User: What surface of this YCII-related domain-containing protein from Actinomycetes does the minibinder cover?
Target: MKYLILIQSNPQSLAVWETLTEQQRTDFGLGHLRLTEEMRETGVLVASEGLGDPALATQVSVRDGETITSDGPFAEVKEHLAGFYLIDVADLGEAVAWAAKTPDAAYTRVEVRPVLDMSGWEF
Starting binder: SSVLEELEERVKEALSNMFFYYPNKGSDSEIAKRIMEKLLEKAEEFLEGGEDFSLSELIDYLQ

Structure prediction before any mutation:
């Protein structure tokens, strides 16, 4: 079954980052590097990406056939996806075990969300 | 060498994950560069000694 491990950027997580020493930030990076390698070696890693700064985002909508764009995130939105791991594991328990290994889980939290599975649907 | 080039590409791919969370403020870019340099330096030492290695083993040397 596929699960996303979702890492969010928000005021709390940014404040934590600002408190870290250079060594702690280095260990954070090495922690992600190690986790990615372990997932790859075990064969559970489907994909992972870190996302760019939310200020680089473009909002897109269509109204009356017209494409409308706006730069940056909405001012009132404080939670932004910062990155993800997409993994293929046996169950939620395994997904949680992998998520617990993220450096982010130790400082703040991460979210585990199952990918929609339509394999049992009848059409 | 092709071994170091492959390692560099693999590390770059994995290092994109270390910035999941934080906007780059220059210092984070330098941290990533420093990690890459240390990993490649250690890998080169293994290669000069005729030894095999894994990325996980290289990371252990940095921690």
């Amino acid at each position: 079954m596929k699960y996303l491990i979702l890492i969010q950027s928000n005021p709390q997580s940014l404040a934590v980052w600002e408190t870290l020493t250079e060594q702690q930030r280095t260990d954070f990076g090495l922690g992600h590097l190690r986790l990615t390698e372990e997932m790859r070696e075990t064969g559970v890693l489907v994909a992972s990406e870190g996302l760019g700064d939310p200020a680089l985002a473009t909002q897109v909508s269509v109204r009356d056939g017209e494409t409308i764009t706006s730069d940056g995130p909405f001012a009132e939105v404080k939670e932004h996806l910062a990155g993800f791991y997409l993994i293929d594991v046996a169950d939620l328990g395994e997904a949680v075990a992998w998520a617990a290994k993220t450096p982010d889980a130790a400082y703040t939290r991460v979210e585990v969300r199952p990918v929609l599975d339509m394999s049992g649907w009848e059409f | 060498s092709s071994v170091l080039e492959e390692l560099e590409e693999r590390v770059k791919e994995a290092l994109s994950n270390m910035f999941f969370y934080y906007p780059n403020k220059g210092s984070d870019s330098e941290i990533a560069k420093r990690i890459m340099e240390k990993l490649l330096e250690k890998a080169e030492e293994f290669l000069e000694g005729g030894e095999d290695f894994s990325l996980s083993e290289l990371i252990d040397y940095l921690q």

Reply: It covers a helical face, where target L30 and L33 lie among charged residues, and the neighboring strands, which carry I7, G50 and Y85. The binder brings three helices and a loop joining the first two. All structures and binding outcomes here are model predictions, not assay measurements.

User: Each trial mutates the best binder so far, the reference. What do N17F, P23K, I59V and L62Y do?

Reply: Predicted binding is improved, making this the reference. In binder helix 1, F17 gives up asparagine's hydrogen bond to target S48 but spreads over target I7, H32, S48 to G50 and G83 to Y85. In helix 3, V59 adds target L30 and Y62 adds target T26, while loop residue K23 makes no lasting contact. More buried surface plausibly helps, though no single mutation can be credited.

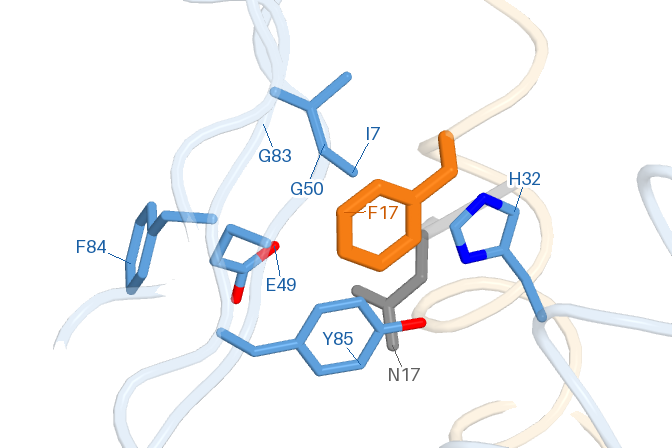
N17F beside target I7, H32 and Y85, with the old side chain gray, the new one orange and target residues blue. The close-ups each come from a single predicted structure, whose polar contacts are dashed; a bond that most other predictions lack is treated as absent in the text.

User: What about A14L, F17M, F20W and L39F?

Reply: The modelled interaction gets weaker, so the reference stays. Binder M17 loses target I7, H32, G50 and F84, and W20 in the loop leaves target A82, only grazing L51 to D53. These losses may outweigh binder L14 reaching target T36 and F39 settling against target L30 and L33.

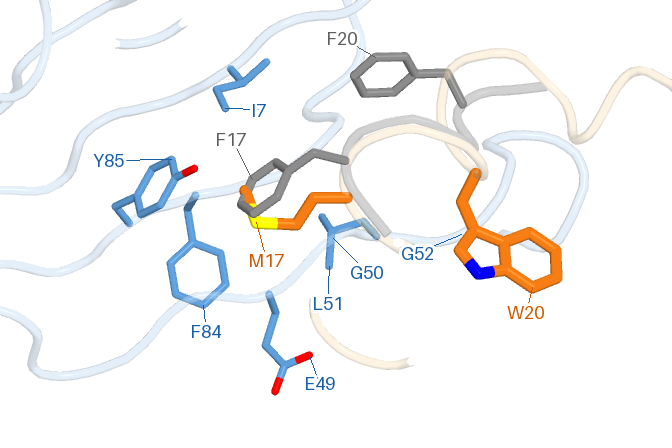
F17M and F20W with target I7, E49 to L51, F84 and Y85.

User: And Y22G alone?

Reply: It is computed to be favorable and is carried forward. The tyrosine has no stable target contact in the reference, and glycine merely brushes target W17, so contacts don't explain the gain. Glycine may let the binder loop bend more comfortably.

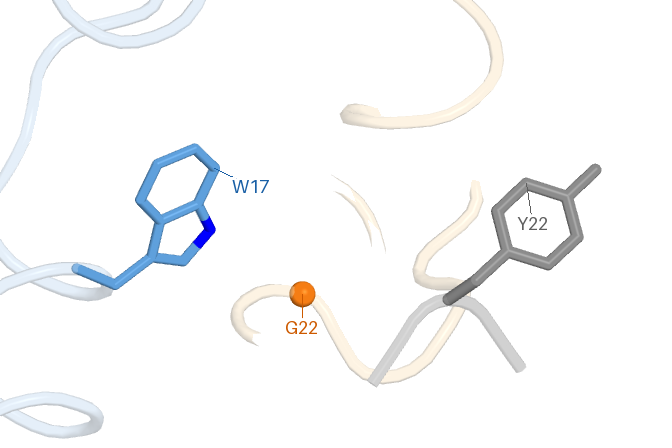
Y22G near target W17, with the old binder laid onto the new pose.

User: How do V11I, S16T, S56T and Y62F fare?

Reply: Predicted binding is reduced, and they are dropped. Binder I11, T16 and F62 keep their predecessors' contacts. In helix 3, however, T56 loses serine's hydrogen bond to target E41, and binder F20 and M18 slip off target P54 and W17, respectively. Any of these losses could contribute.

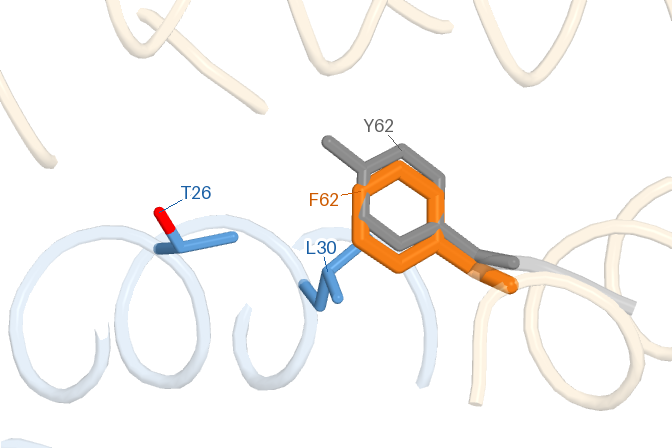
Y62F beside target T26 and L30.

User: What happens with Y21F, K23G, S56M and Y62R?

Reply: They are expected to hurt greatly and are discarded. In the binder loop, F21 lacks the hydroxyl that bonds to target D104, and G23 loses target D53. Binder M56 trades the bond to target E41 for packing on target R34 and E37. Binder R62 abandons target T26 and L30, a patch that probably suits a ring better than a charge.

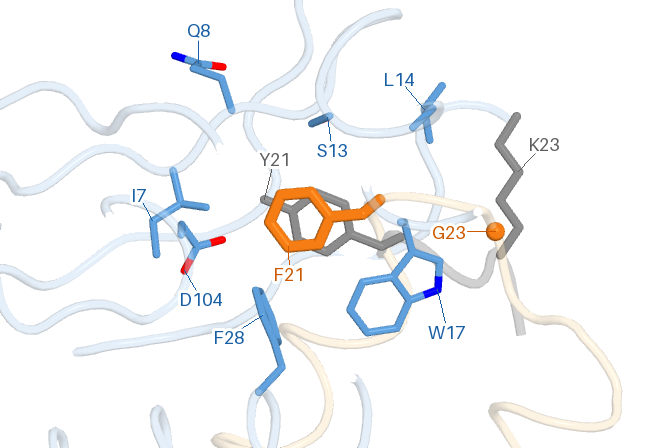
Y21F and K23G with target S13, L14, W17, F28 and D104.

User: And V11F, S16N, Y21S and R34M?

Reply: The modelled interaction gets much weaker, leaving the reference in place. Binder F11 still rests on target L33, but N16 loses the hydrogen bond to target G50's backbone. The short binder S21 gives up target W17, F28 and D104, and M34 in helix 2 cannot keep arginine's salt bridge with target E22.

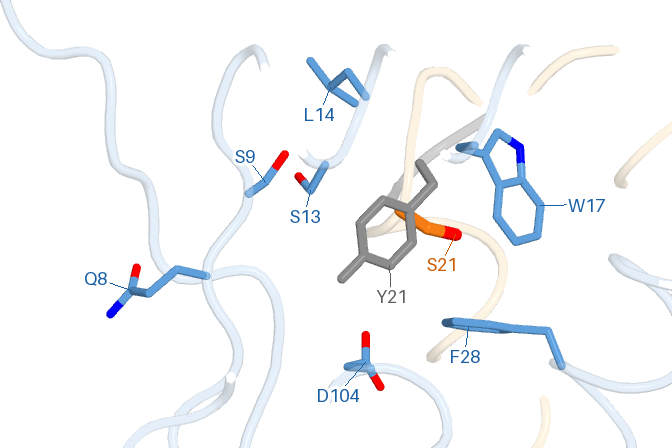
Y21S with target L14, W17, F28 and D104.

User: What comes of V11L, E13R, A14L and I31A?

Reply: The set is computed to be highly unfavorable and is not kept. No reliable pose emerges, so the new contacts and the cause are unknown. In the reference, binder V11 and A14 touch target L33, E13 pairs with target R40, and I31 lies across target E22, R25 and T26.

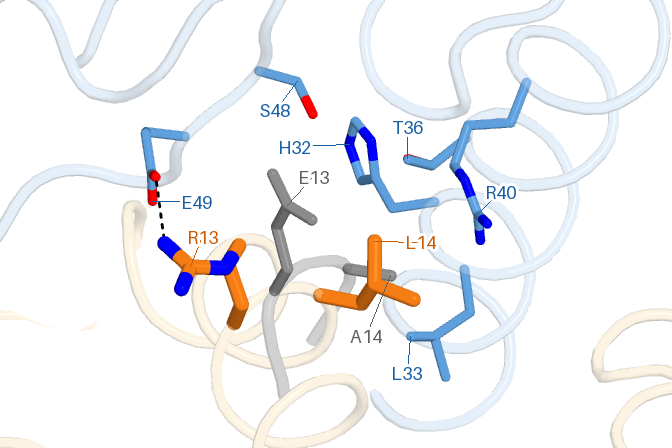
A14L and E13R with target L33, T36, R40 and E49.

User: How about Y21Q with L55I?

Reply: This pair is expected to help and becomes the reference. Binder Q21 leaves target W17, F28 and D104, instead hydrogen bonding to target S9 and lying against target L14 and P54. Binder I55 keeps leucine's contacts with target L33 and E37, though binder S56 loses its bond to target E41. The loop's new footing may matter, but neither mutation is tested alone.

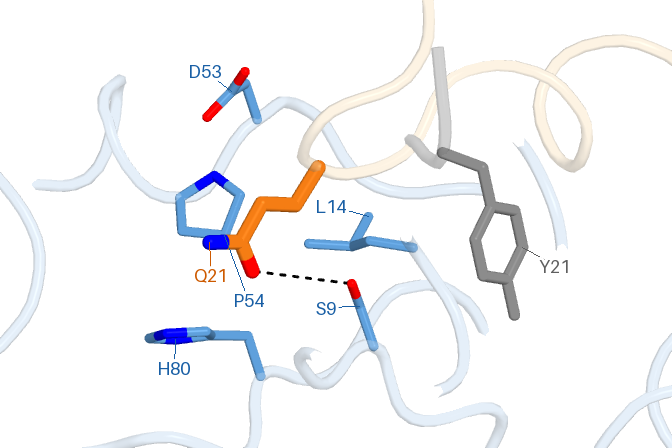
Y21Q with target S9, L14 and P54, the old binder laid onto the new pose.

User: What do A14E, M18F, D28L and I31T do?

Reply: Predicted binding is sharply reduced, so the reference stands. Binder E14 gains a salt bridge with target R40 but sits near the like-charged target E37, and F18 exchanges target R25 for F28. In helix 2, L28 forfeits a hydrogen bond to target W17 and a salt bridge with target R25, while T31 loses target E22 and T26. That helix's loosened hold is a plausible cause.

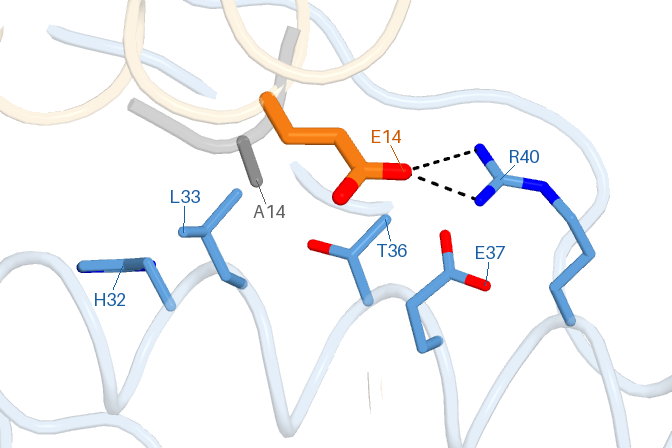
A14E with target L33, T36, E37 and R40.

User: And S16Q, F19M, Q21I and V59L?

Reply: They are computed to be unfavorable and are set aside. Binder Q16 preserves the bond to target G50, and M19 loses only a glancing touch on target L51. Perhaps more telling, binder I21 moves to target W17 and F28, unable to make glutamine's bond to target S9, while binder L59 loses target L30.

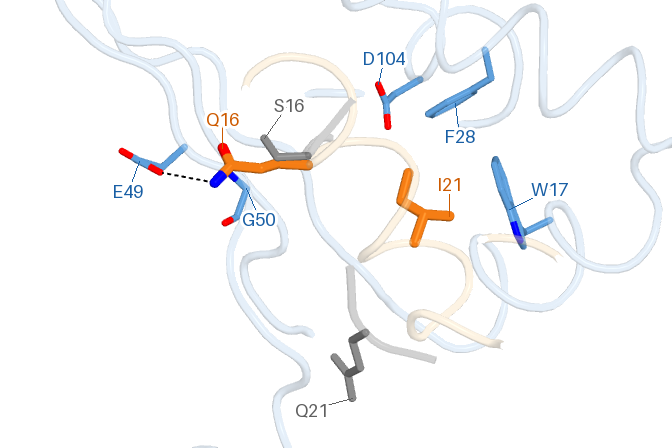
Q21I and S16Q with target W17, F28 and G50, the old binder laid onto the new pose.

User: What about F17W with Q21V?

Reply: The pair is expected to hurt badly and is dropped. The binder's tryptophan keeps most of phenylalanine's contacts but loses target S48, and may be too bulky here. Binder V21 gives up target S9, L14 and P54 for target W17. Either mutation could be responsible.

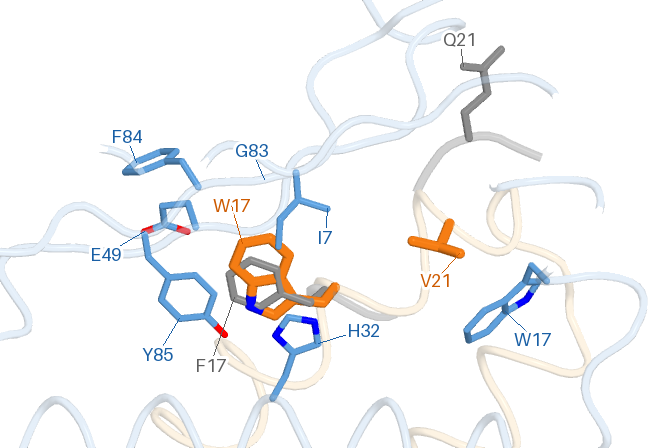
F17W and Q21V with target I7, W17, H32 and Y85.

User: And F17Y by itself?

Reply: The modelled interaction gets weaker, so phenylalanine stays. Tyrosine adds hydrogen bonds to the backbone of target E49 and F84 but loses packing against target S48 and F84. The site seems to fit a plain ring closely, and the new bonds may not repay the cost of burying a hydroxyl.

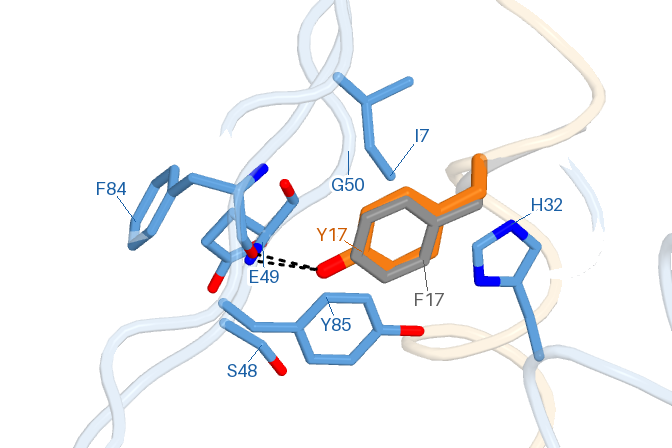
F17Y with target I7, H32, S48, E49, F84 and Y85.

User: How do K23H, N24D, L39F and I55Q fare?

Reply: Predicted binding is reduced, and none is kept. Binder H23 and D24 hardly engage the target, while F39 gains packing on target L30 and L33. Binder Q55 replaces nonpolar packing on target L33 with hydrogen bonds to that residue's backbone and target T36, and binder V59 loses the same leucine. That patch may prefer nonpolar cover.

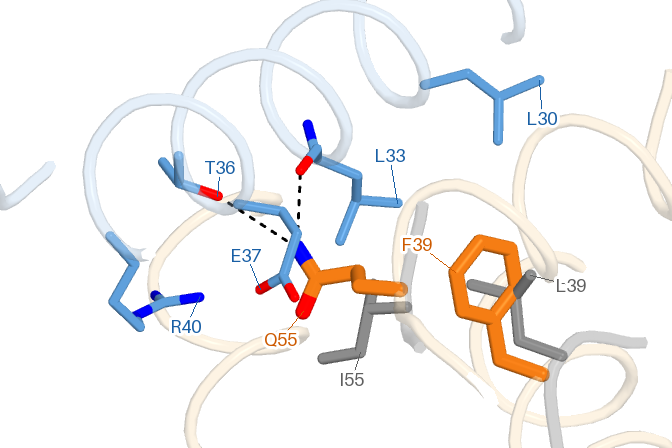
I55Q and L39F with target L30, L33, T36 and E37.

User: What follows from F20P, S27E, E30R and Q63N?

Reply: The modelled interaction gets stronger, giving a new reference. Binder position 20 moves from target A82 to target L14, and proline may stiffen the loop. In helix 2, R30 forms a salt bridge with target E22 where glutamate had no lasting contact. Binder E27 and N63 only skim the target. Individual contributions remain unresolved.

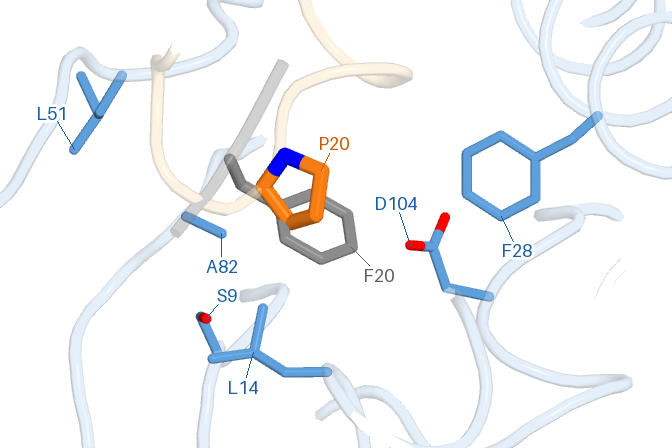
F20P with target S9, L14 and A82.

User: And E13R alone?

Reply: Predicted binding is improved, and it joins the reference. In binder helix 1, glutamate sits near the like-charged target E49, whereas arginine forms a salt bridge with it, probably turning repulsion into attraction. Binder G22 also gains a backbone hydrogen bond with target D53. The earlier setback involving E13R may therefore reflect its companion mutations or the different reference.

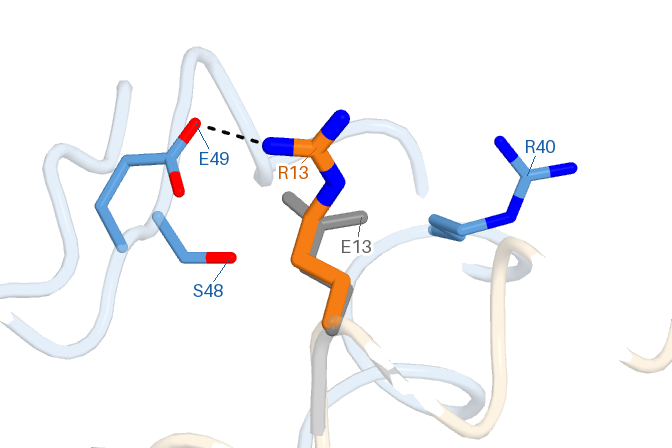
E13R with target R40, S48 and E49.

User: What about G22I, D28I, V59I and D60Q?

Reply: They are computed to be strongly unfavorable and are discarded. The pose shifts, with binder I22 touching target W17 and losing the backbone bond to target D53. Binder I59 swaps target L30 for E37. Replacing the binder's aspartates removes salt bridges with target R25 and R34 and a hydrogen bond to target W17, which may help explain the movement.

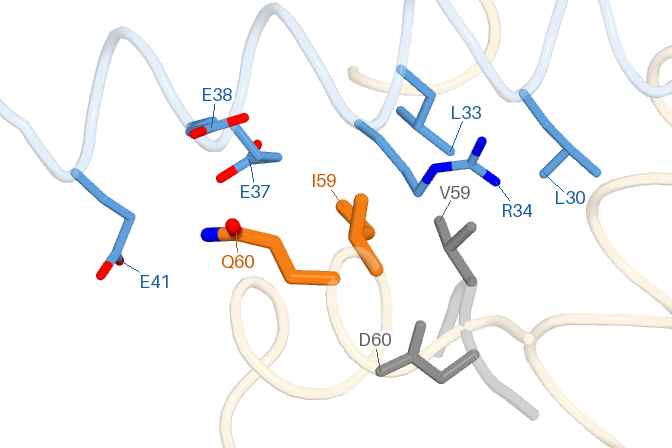
V59I and D60Q with target L30, L33, R34, E37 and E38.

User: And Y62L?

Reply: It is expected to hurt, so tyrosine stays. Leucine, the starting residue at this spot in binder helix 3, still touches target L30 but no longer reaches target T26. The ring's broader coverage probably contributes, although the earlier phenylalanine, tested alongside other mutations, leaves the hydroxyl's role open.

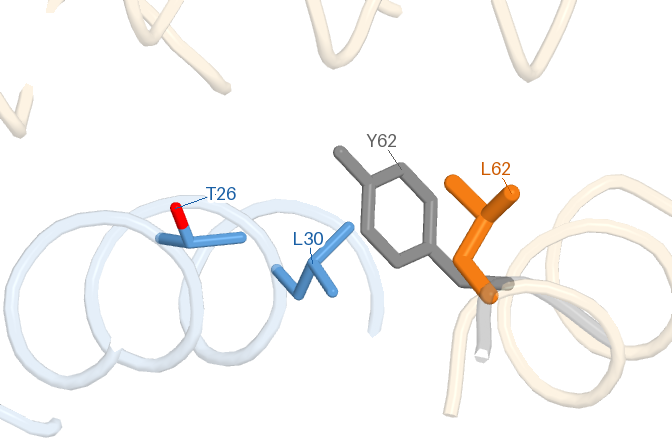
Y62L beside target T26 and L30.

User: Which design is best overall?

Reply: The reference that results from E13R, whose predicted binding is far stronger than the start's, with a confidently modelled interface.
Final binder: SSVLEELEERVKRALSFMFPQGKNKGEDSRIAKRIMEKLLEKAEEFLEGGEDFSISELVDYYN

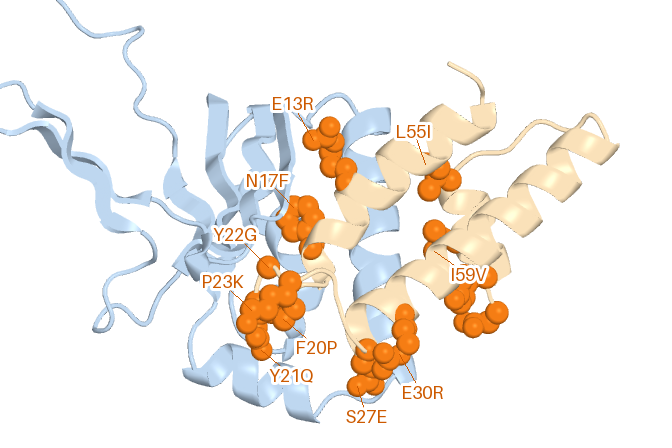
The final complex, target pale blue and binder pale orange, with side chains that differ from the start as orange spheres.

User: What does this target want from a binder?

Reply: The predictions favor phenylalanine at binder 17, against target I7, H32 and Y85, arginine at 13 facing target E49, tyrosine at 62 across target T26 and L30, and glycine at loop position 22. Single mutations support each choice.

Grouped mutations give less certain support for nonpolar binder residues V11, A14, I55 and V59 around target L33, binder I31 against target T26, and P20 and Q21 beside target L14. They also favor keeping binder S16 bonded to target G50 and charges complementary: binder D28 with target R25, binder D60 with target R34, and binder R34 with target E22.

The predictions argue against tyrosine at binder 17, leucine at 62 and an acid facing target E49. More tentatively, they disfavor methionine or tryptophan at 17, nonpolar residues at 21 and removing those salt bridges.